# Editing a nanobody against a fungal DUF4833 protein

The binder covers a stretch of strands and adjoining loops on a DUF4833 domain-containing protein from Tulasnella calospora MUT 4182. This surface mixes aliphatic, aromatic and charged side chains. All structures and outcomes here are model predictions, and none has been tested by experiment.

Target sequence: MAPVVDVPSSNFKRGNDGISLTKTEYHPGKHSYVKYWWSYHDRSPEKFLVVFFDVKLKVAYVAGKVRTKQYGNYKGHDKVYIDVIKGYPGKYTLRLVNVNNIDDVYAESKPFWVKEGDL

Starting nanobody: QVQLVESGGGSVQPGESLRLSCQASGRISDFLIMAWYRQAPGKQRELVARISSGGYTDYGDSAWGRFTISRDNTRNTVYLQMTSLNVEDTAVYYCNGVRYDPDNPFNLEDYWGRGTQVTVSS

Backbone model:
Amino acid sequence: MAPVVDVPSSNFKRGNDGISLTKTEYHPGKHSYVKYWWSYHDRSPEKFLVVFFDVKLKVAYVAGKVRTKQYGNYKGHDKVYIDVIKGYPGKYTLRLVNVNNIDDVYAESKPFWVKEGDL
Amino acid sequence: QVQLVESGGGSVQPGESLRLSCQASGRISDFLIMAWYRQAPGKQRELVARISSGGYTDYGDSAWGRFTISRDNTRNTVYLQMTSLNVEDTAVYYCNGVRYDPDNPFNLEDYWGRGTQVTVSS
Repeated sequence: MAPVVDVPSSNFKRGNDGISLTKTEYHPGKHSYVKYWWSYHDRSPEKFLVVFFDVKLKVAYVAGKVRTKQYGNYKGHDKVYIDVIKGYPGKYTLRLVNVNNIDDVYAESKPFWVKEGDL
Repeated sequence: QVQLVESGGGSVQPGESLRLSCQASGRISDFLIMAWYRQAPGKQRELVARISSGGYTDYGDSAWGRFTISRDNTRNTVYLQMTSLNVEDTAVYYCNGVRYDPDNPFNLEDYWGRGTQVTVSS
């Protein structure tokens, strides 16, 4: 089993209409995935898209759509498999973005490497 | 369905240049990534170059500094300009394109051309 890589997060939007990544972990293995935690506010967007962003090519791969308030107490967590980037090893970030505008980024992790063997 | 057709391959001597073309039957602006791969006899297929819809590029180790990928959206064509060719560049070169399934944005569609032969020999 490959070791877990703790990926520090950074946030682009703050305040009562944003969503923040509080923790991100890259789990390479037989079926690689990213585990991520977010926090939100009462006026945060109802949903967000989960995106793998190739930092070199500047290409966004949409991996899922998530309800922001799926869990109470102003925080949530989920995991997302890297299936959408199969065959595309490289340097990626995880982004939480506006469901209607992929360029409107609520939060972004620090980069992590996805190796050919992880896919 | 989109078809990708490579052209421009052929036989050249070491040190010469070739330009490969990949014509798409659909709009290449719909593709997230267009790419060139190559496969030499007895070797695995390897990445040569990739170009995103926004024009950002990435190169395989063997191509860096000698090859240039470019795109012309009005001609629906992606190019690979190869310079300073050597015998190790002999391979079948394949055009590749990746786009979202228009009916399901979580699914990617992967398209390959049939390849064009490049032979470098003295």

Numbering is sequential along each chain and follows no antibody scheme. Every edit is to the binder, and each step is compared with the baseline, the best design so far.

## 1. P105I

Computed against the starting design, P105I is positive for binding. In CDR3, Pro105 only grazes target Val62, whereas isoleucine packs against it. The closer hydrophobic fit appears to outweigh the loss of binder Tyr100's hydrogen bond to the Val62 backbone. The edit joins the baseline.

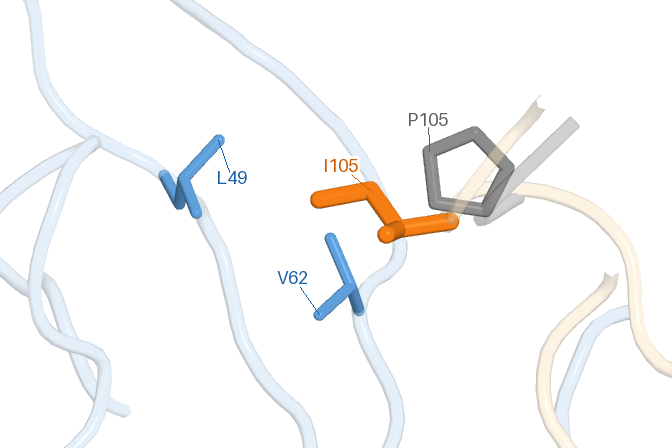
P105I beside target Leu49 and Val62, with the old side chain gray, the new one orange and target residues blue. These views use one predicted model apiece and draw its polar contacts as dashes; the text goes by what most predictions agree on, which may be fewer bonds.

## 2. S52G + V98A

This pair is predicted to weaken the interaction. Ser52 in CDR2 packs against target Leu57 and hydrogen-bonds to its backbone, while glycine merely brushes Leu57 and Val59. CDR3 position 98 grazes target Tyr88 either way. Losing the serine contacts is the likelier cost, although the edits are not separated. Neither is kept.

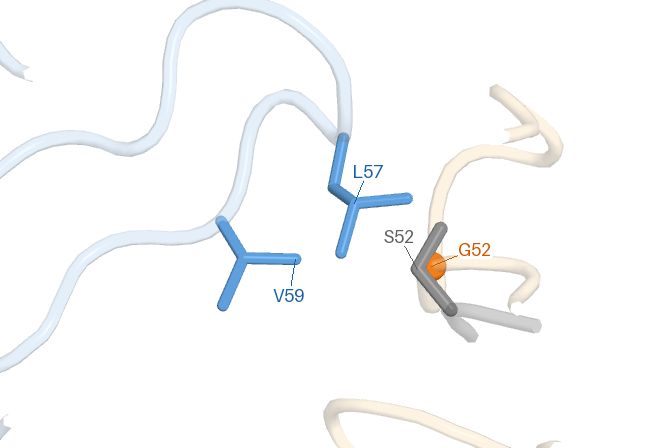
S52G with target Leu57 and Val59.

## 3. I33V + G54R

Swapped into the baseline, these edits leave predicted binding about the same. Val33 in CDR1 retains isoleucine's contact with target Leu57 and adds Val59, and binder Leu32 picks up target Tyr61. In CDR2, Gly54 has no steady contact, and arginine only skims target Lys58 and Asp103. The baseline stands.

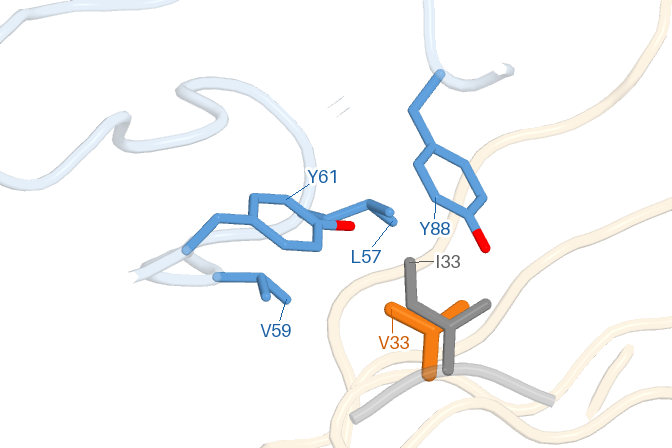
I33V with target Leu57, Val59, Tyr61 and Tyr88.

## 4. I33F + T57I

The computed effect of this pair on binding is positive. Phe33 keeps target Leu57 and also reaches Tyr88, so its larger ring plausibly bridges the two hydrophobic side chains. Binder position 57, in CDR2, stays at the fringe of target Lys56 and Leu57. Both edits are carried forward.

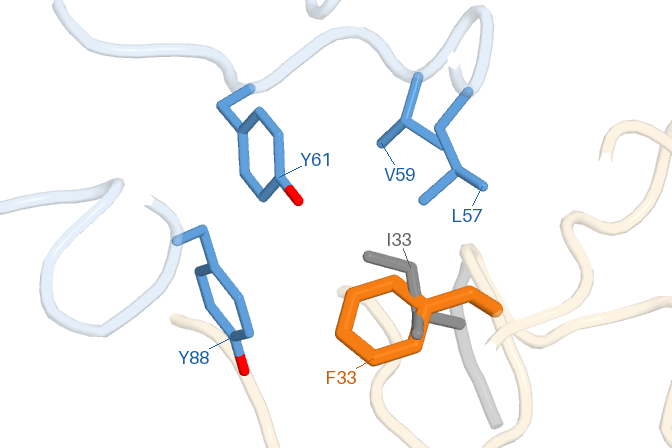
I33F with target Leu57, Val59, Tyr61 and Tyr88.

## 5. S52V + D58E

Together these CDR2 edits greatly weaken the predicted interaction, and no reliable bound arrangement emerges. In the baseline, Ser52 hydrogen-bonds to the target Leu57 backbone and Asp58 forms a salt bridge with target Lys56. Valine lacks the hydroxyl and glutamate extends the charge farther, so either could disturb the fit. Both are dropped.

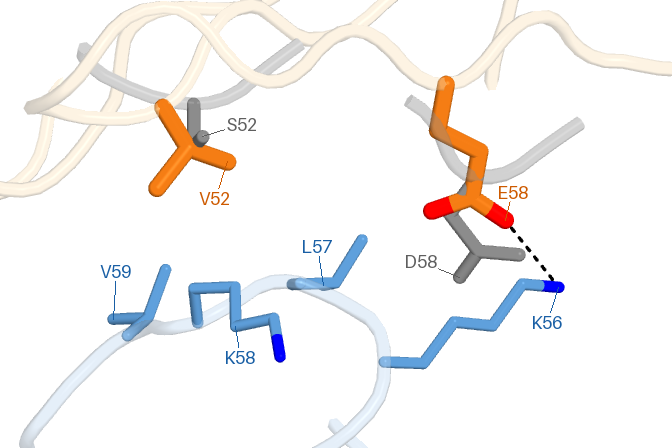
S52V + D58E with target Lys56, Leu57, Lys58 and Val59.

## 6. F33M + R50Y

These substitutions severely impair modelled binding, leaving the nanobody without a dependable placement. Phe33 and CDR2 residue Arg50 both pack against target Leu57 in the baseline, with Phe33 also on Tyr88. The pair removes an aromatic ring at one site and a positive charge at the other, and their effects cannot be told apart. The baseline is unchanged.

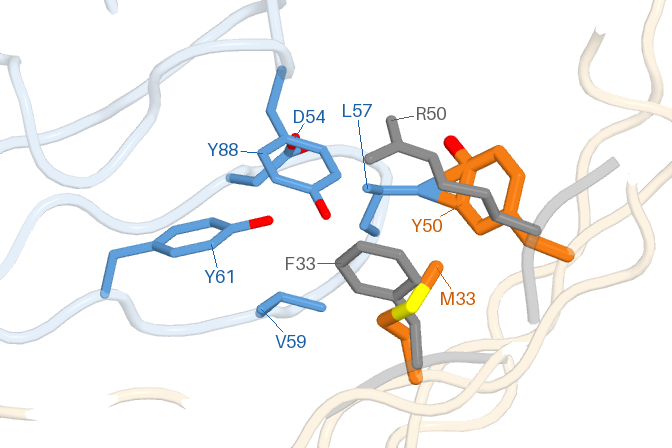
F33M + R50Y with target Asp54, Leu57, Val59, Tyr61 and Tyr88.

## 7. R50Y + Y56L

The prediction for this pair is strongly negative, again with no trustworthy complex. Besides replacing Arg50, it removes the CDR2 Tyr56 ring that lies against target Leu57 and Lys58. R50Y is shared with step 6, which makes it suspect, but its partner could be responsible in each case. Neither edit is retained.

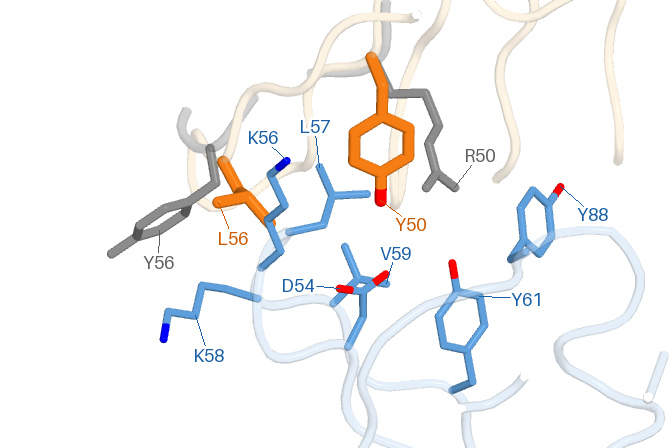
R50Y + Y56L, laid onto the earlier design's pose, with target Asp54, Lys56, Leu57, Lys58 and Tyr61.

## 8. G54R + L108I

This combination strengthens the predicted interaction. Unlike glycine, Arg54 forms a salt bridge with target Asp103. In CDR3, Ile108 keeps leucine's contact with target Tyr61 but trades Val84 for Tyr88. Binder Asn96 and Asp110 gain hydrogen bonds to Tyr88 and Val98 packs against it, while Asp58 loses its salt bridge.

Arg54 formed no such bridge in step 3, so its value may depend on the surrounding residues. Both edits enter the baseline.

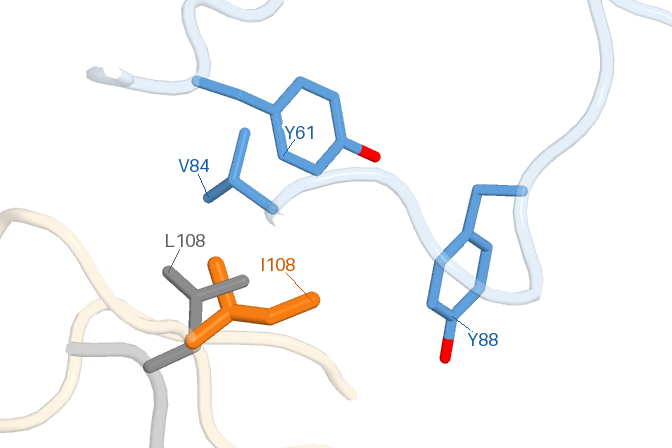
L108I with target Tyr61, Val84 and Tyr88.

## 9. D110H

Introduced alone, D110H sharply impairs predicted binding. Histidine preserves this CDR3 position's hydrogen bond to target Tyr88 and adds packing. However, binder Asn96 and Val98 lose their hold on Tyr88, and Ile108 loses target Tyr61. The bulkier ring seems to displace its neighbours, and Asp110 stays.

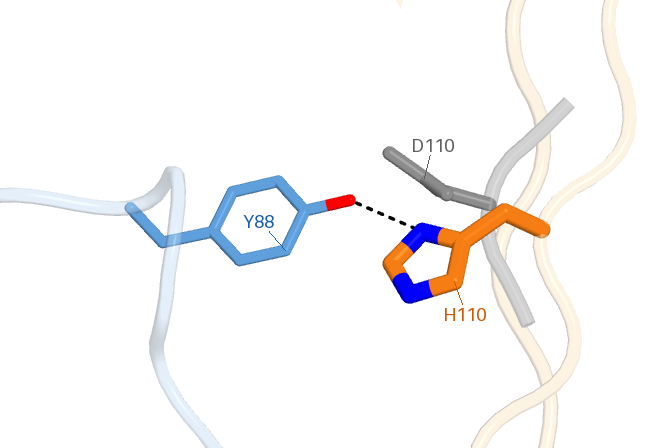
D110H with target Tyr88.

## 10. Y100T + N104S

The computed outcome of these CDR3 edits is essentially flat. Threonine gives up Tyr100's hydrogen bond to the target Ala60 backbone and its packing on Val62, while position 104 has no steady contact before or after. Either Tyr100 contributes little, or something compensates, perhaps binder Leu32's new contact with target Tyr61. The pair is not adopted.

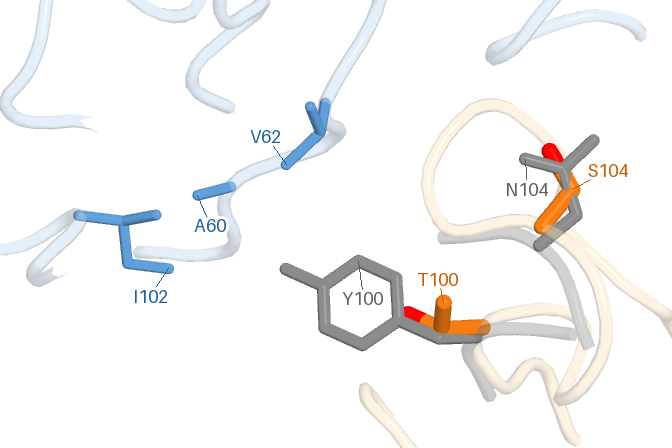
Y100T + N104S with target Ala60, Val62 and Ile102.

## 11. D101S

D101S is predicted to weaken the interaction greatly. Neither side chain makes steady contact with the target, and the only contact lost is binder Asn96's hydrogen bond to target Tyr88. That hardly explains so large a drop. Asp101 may help shape CDR3, and it is retained.

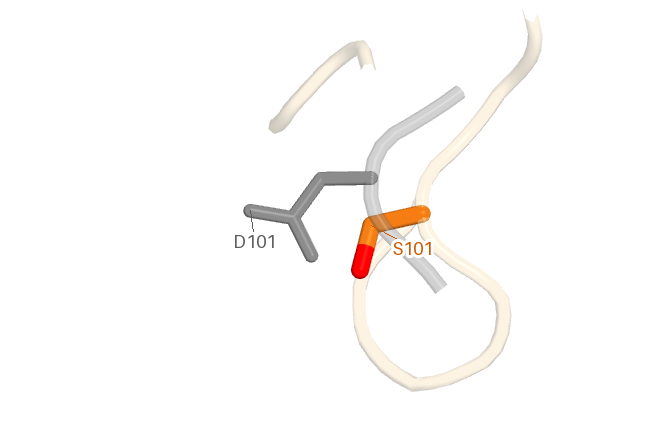
D101S, with no target residue close enough to be drawn.

## 12. F33I

Restoring the original isoleucine badly impairs modelled binding. Ile33 still packs against target Leu57 and Val59 but no longer reaches Tyr88. Binder Asn96 and Asp110 lose their hydrogen bonds to Tyr88, and Arg50 loses the salt bridge it makes with target Asp54 in the current baseline. This single edit isolates the value of Phe33, which appears to support the surrounding polar contacts. Phe33 stays.

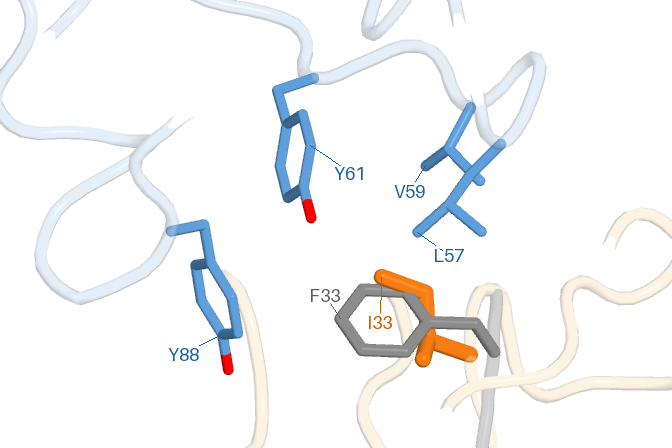
F33I with target Leu57, Val59, Tyr61 and Tyr88.

## 13. Y56L

On its own, Y56L is strongly negative for computed binding. Leucine packs against target Leu57 and Lys58 just as tyrosine does, so the contacts do not account for the result. A flat ring may cover these side chains better. The edit is discarded, and it could explain much of the loss in step 7.

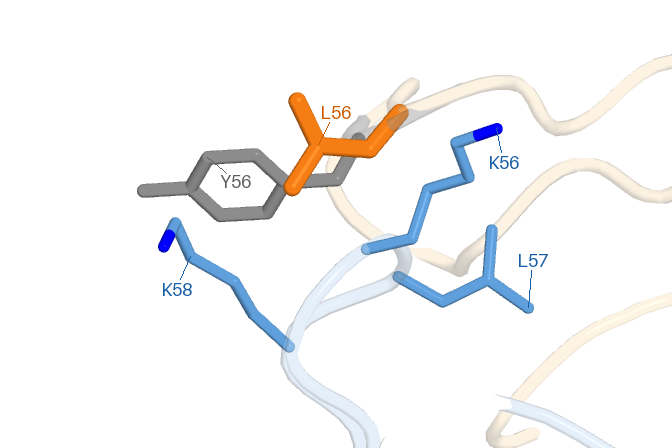
Y56L with target Lys56, Leu57 and Lys58.

## 14. I51Y + D110S

This pair weakens the predicted interaction. In CDR2, tyrosine loses Ile51's glancing contact with target Leu57. Ser110 still hydrogen-bonds to target Tyr88, but binder Asn96 no longer does. Aspartate may organise this cluster better than serine or histidine, though I51Y could also be at fault. The baseline holds.

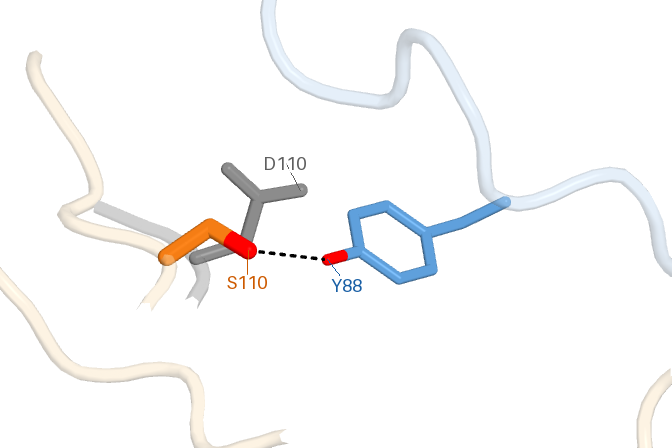
D110S with target Tyr88.

## 15. I105L

Placed in the baseline, I105L severely impairs predicted binding. Leucine only grazes target Val62, as proline did, where isoleucine packs against it. The two isomers are similarly hydrophobic, which suggests that isoleucine's branch close to the backbone provides the fit. Ile105 is kept.

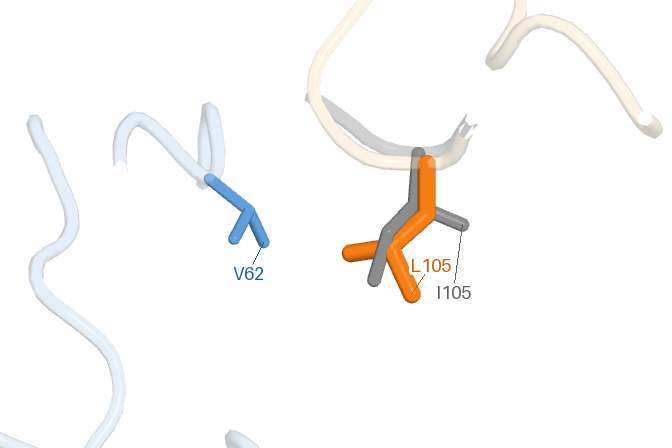
I105L with target Val62.

## 16. I51E + R54F

The computed result for this pair is negative. Phe54 cannot reproduce arginine's salt bridge to target Asp103 and finds no steady contact, and Glu51 loses the light touch on target Leu57. The missing bridge is a plausible cause, but both variants that replace Ile51 fare worse, so that edit may contribute. Neither is carried forward.

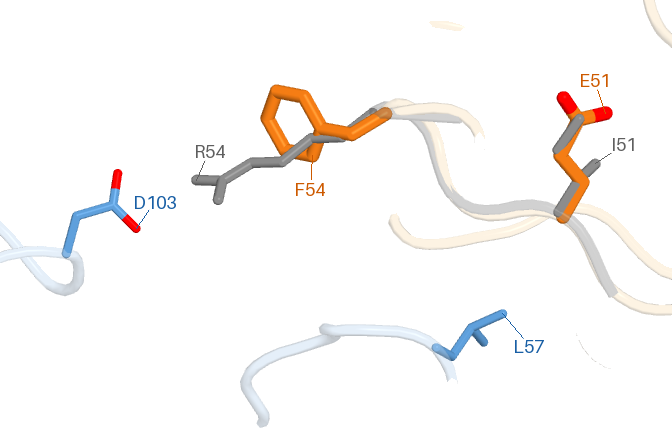
I51E + R54F with target Leu57 and Asp103.

## The resulting design and what the predictions favor

The best design comes from step 8 and carries I33F + G54R + T57I + P105I + L108I. It is predicted to bind far better than the starting nanobody, with a confidently modelled interface.

Final sequence: QVQLVESGGGSVQPGESLRLSCQASGRISDFLFMAWYRQAPGKQRELVARISSRGYIDYGDSAWGRFTISRDNTRNTVYLQMTSLNVEDTAVYYCNGVRYDPDNIFNIEDYWGRGTQVTVSS

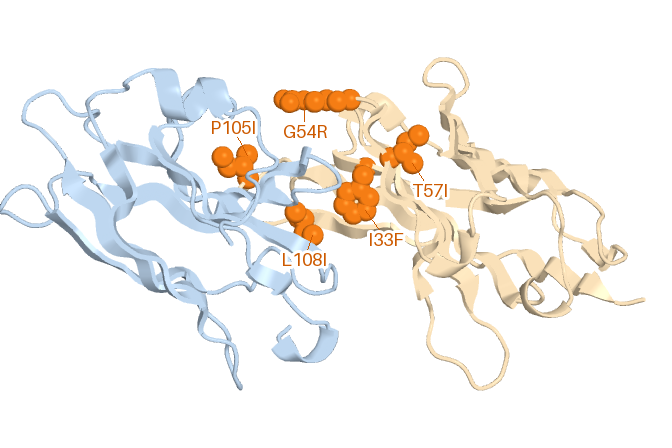
The whole final complex, with the target pale blue, the binder pale orange and side chains that differ from the start as orange spheres.

The predictions favor close hydrophobic coverage of target Leu57, Val62 and Tyr88. Single edits support an aromatic ring at binder position 33, spanning Leu57, Val59 and Tyr88, tyrosine at 56 over Leu57 and Lys58, and isoleucine at 105 against Val62. Binder Phe106, never varied, covers target Leu49 and the strand from Val62 to Lys65.

Around target Tyr88, the favored arrangement combines packing from binder Val98 and Ile108 with hydrogen bonds from Asn96 and Asp110. Binder Arg50 and Arg54 pair with target Asp54 and Asp103, and a small polar Ser52 sits against Leu57, although the evidence for these three comes only from paired edits.

The changes to avoid are aliphatic replacements for the rings at binder positions 33 and 56, leucine at 105, histidine at 110 and serine in place of Asp101, even though that aspartate makes no steady target contact. The salt bridge from binder Asp58 to target Lys56 is a poor guide, since it returns in steps 9, 12, 13 and 14 while predicted binding falls. The predictions favor preserving the hydrophobic fit and the Tyr88 cluster over recovering that bridge.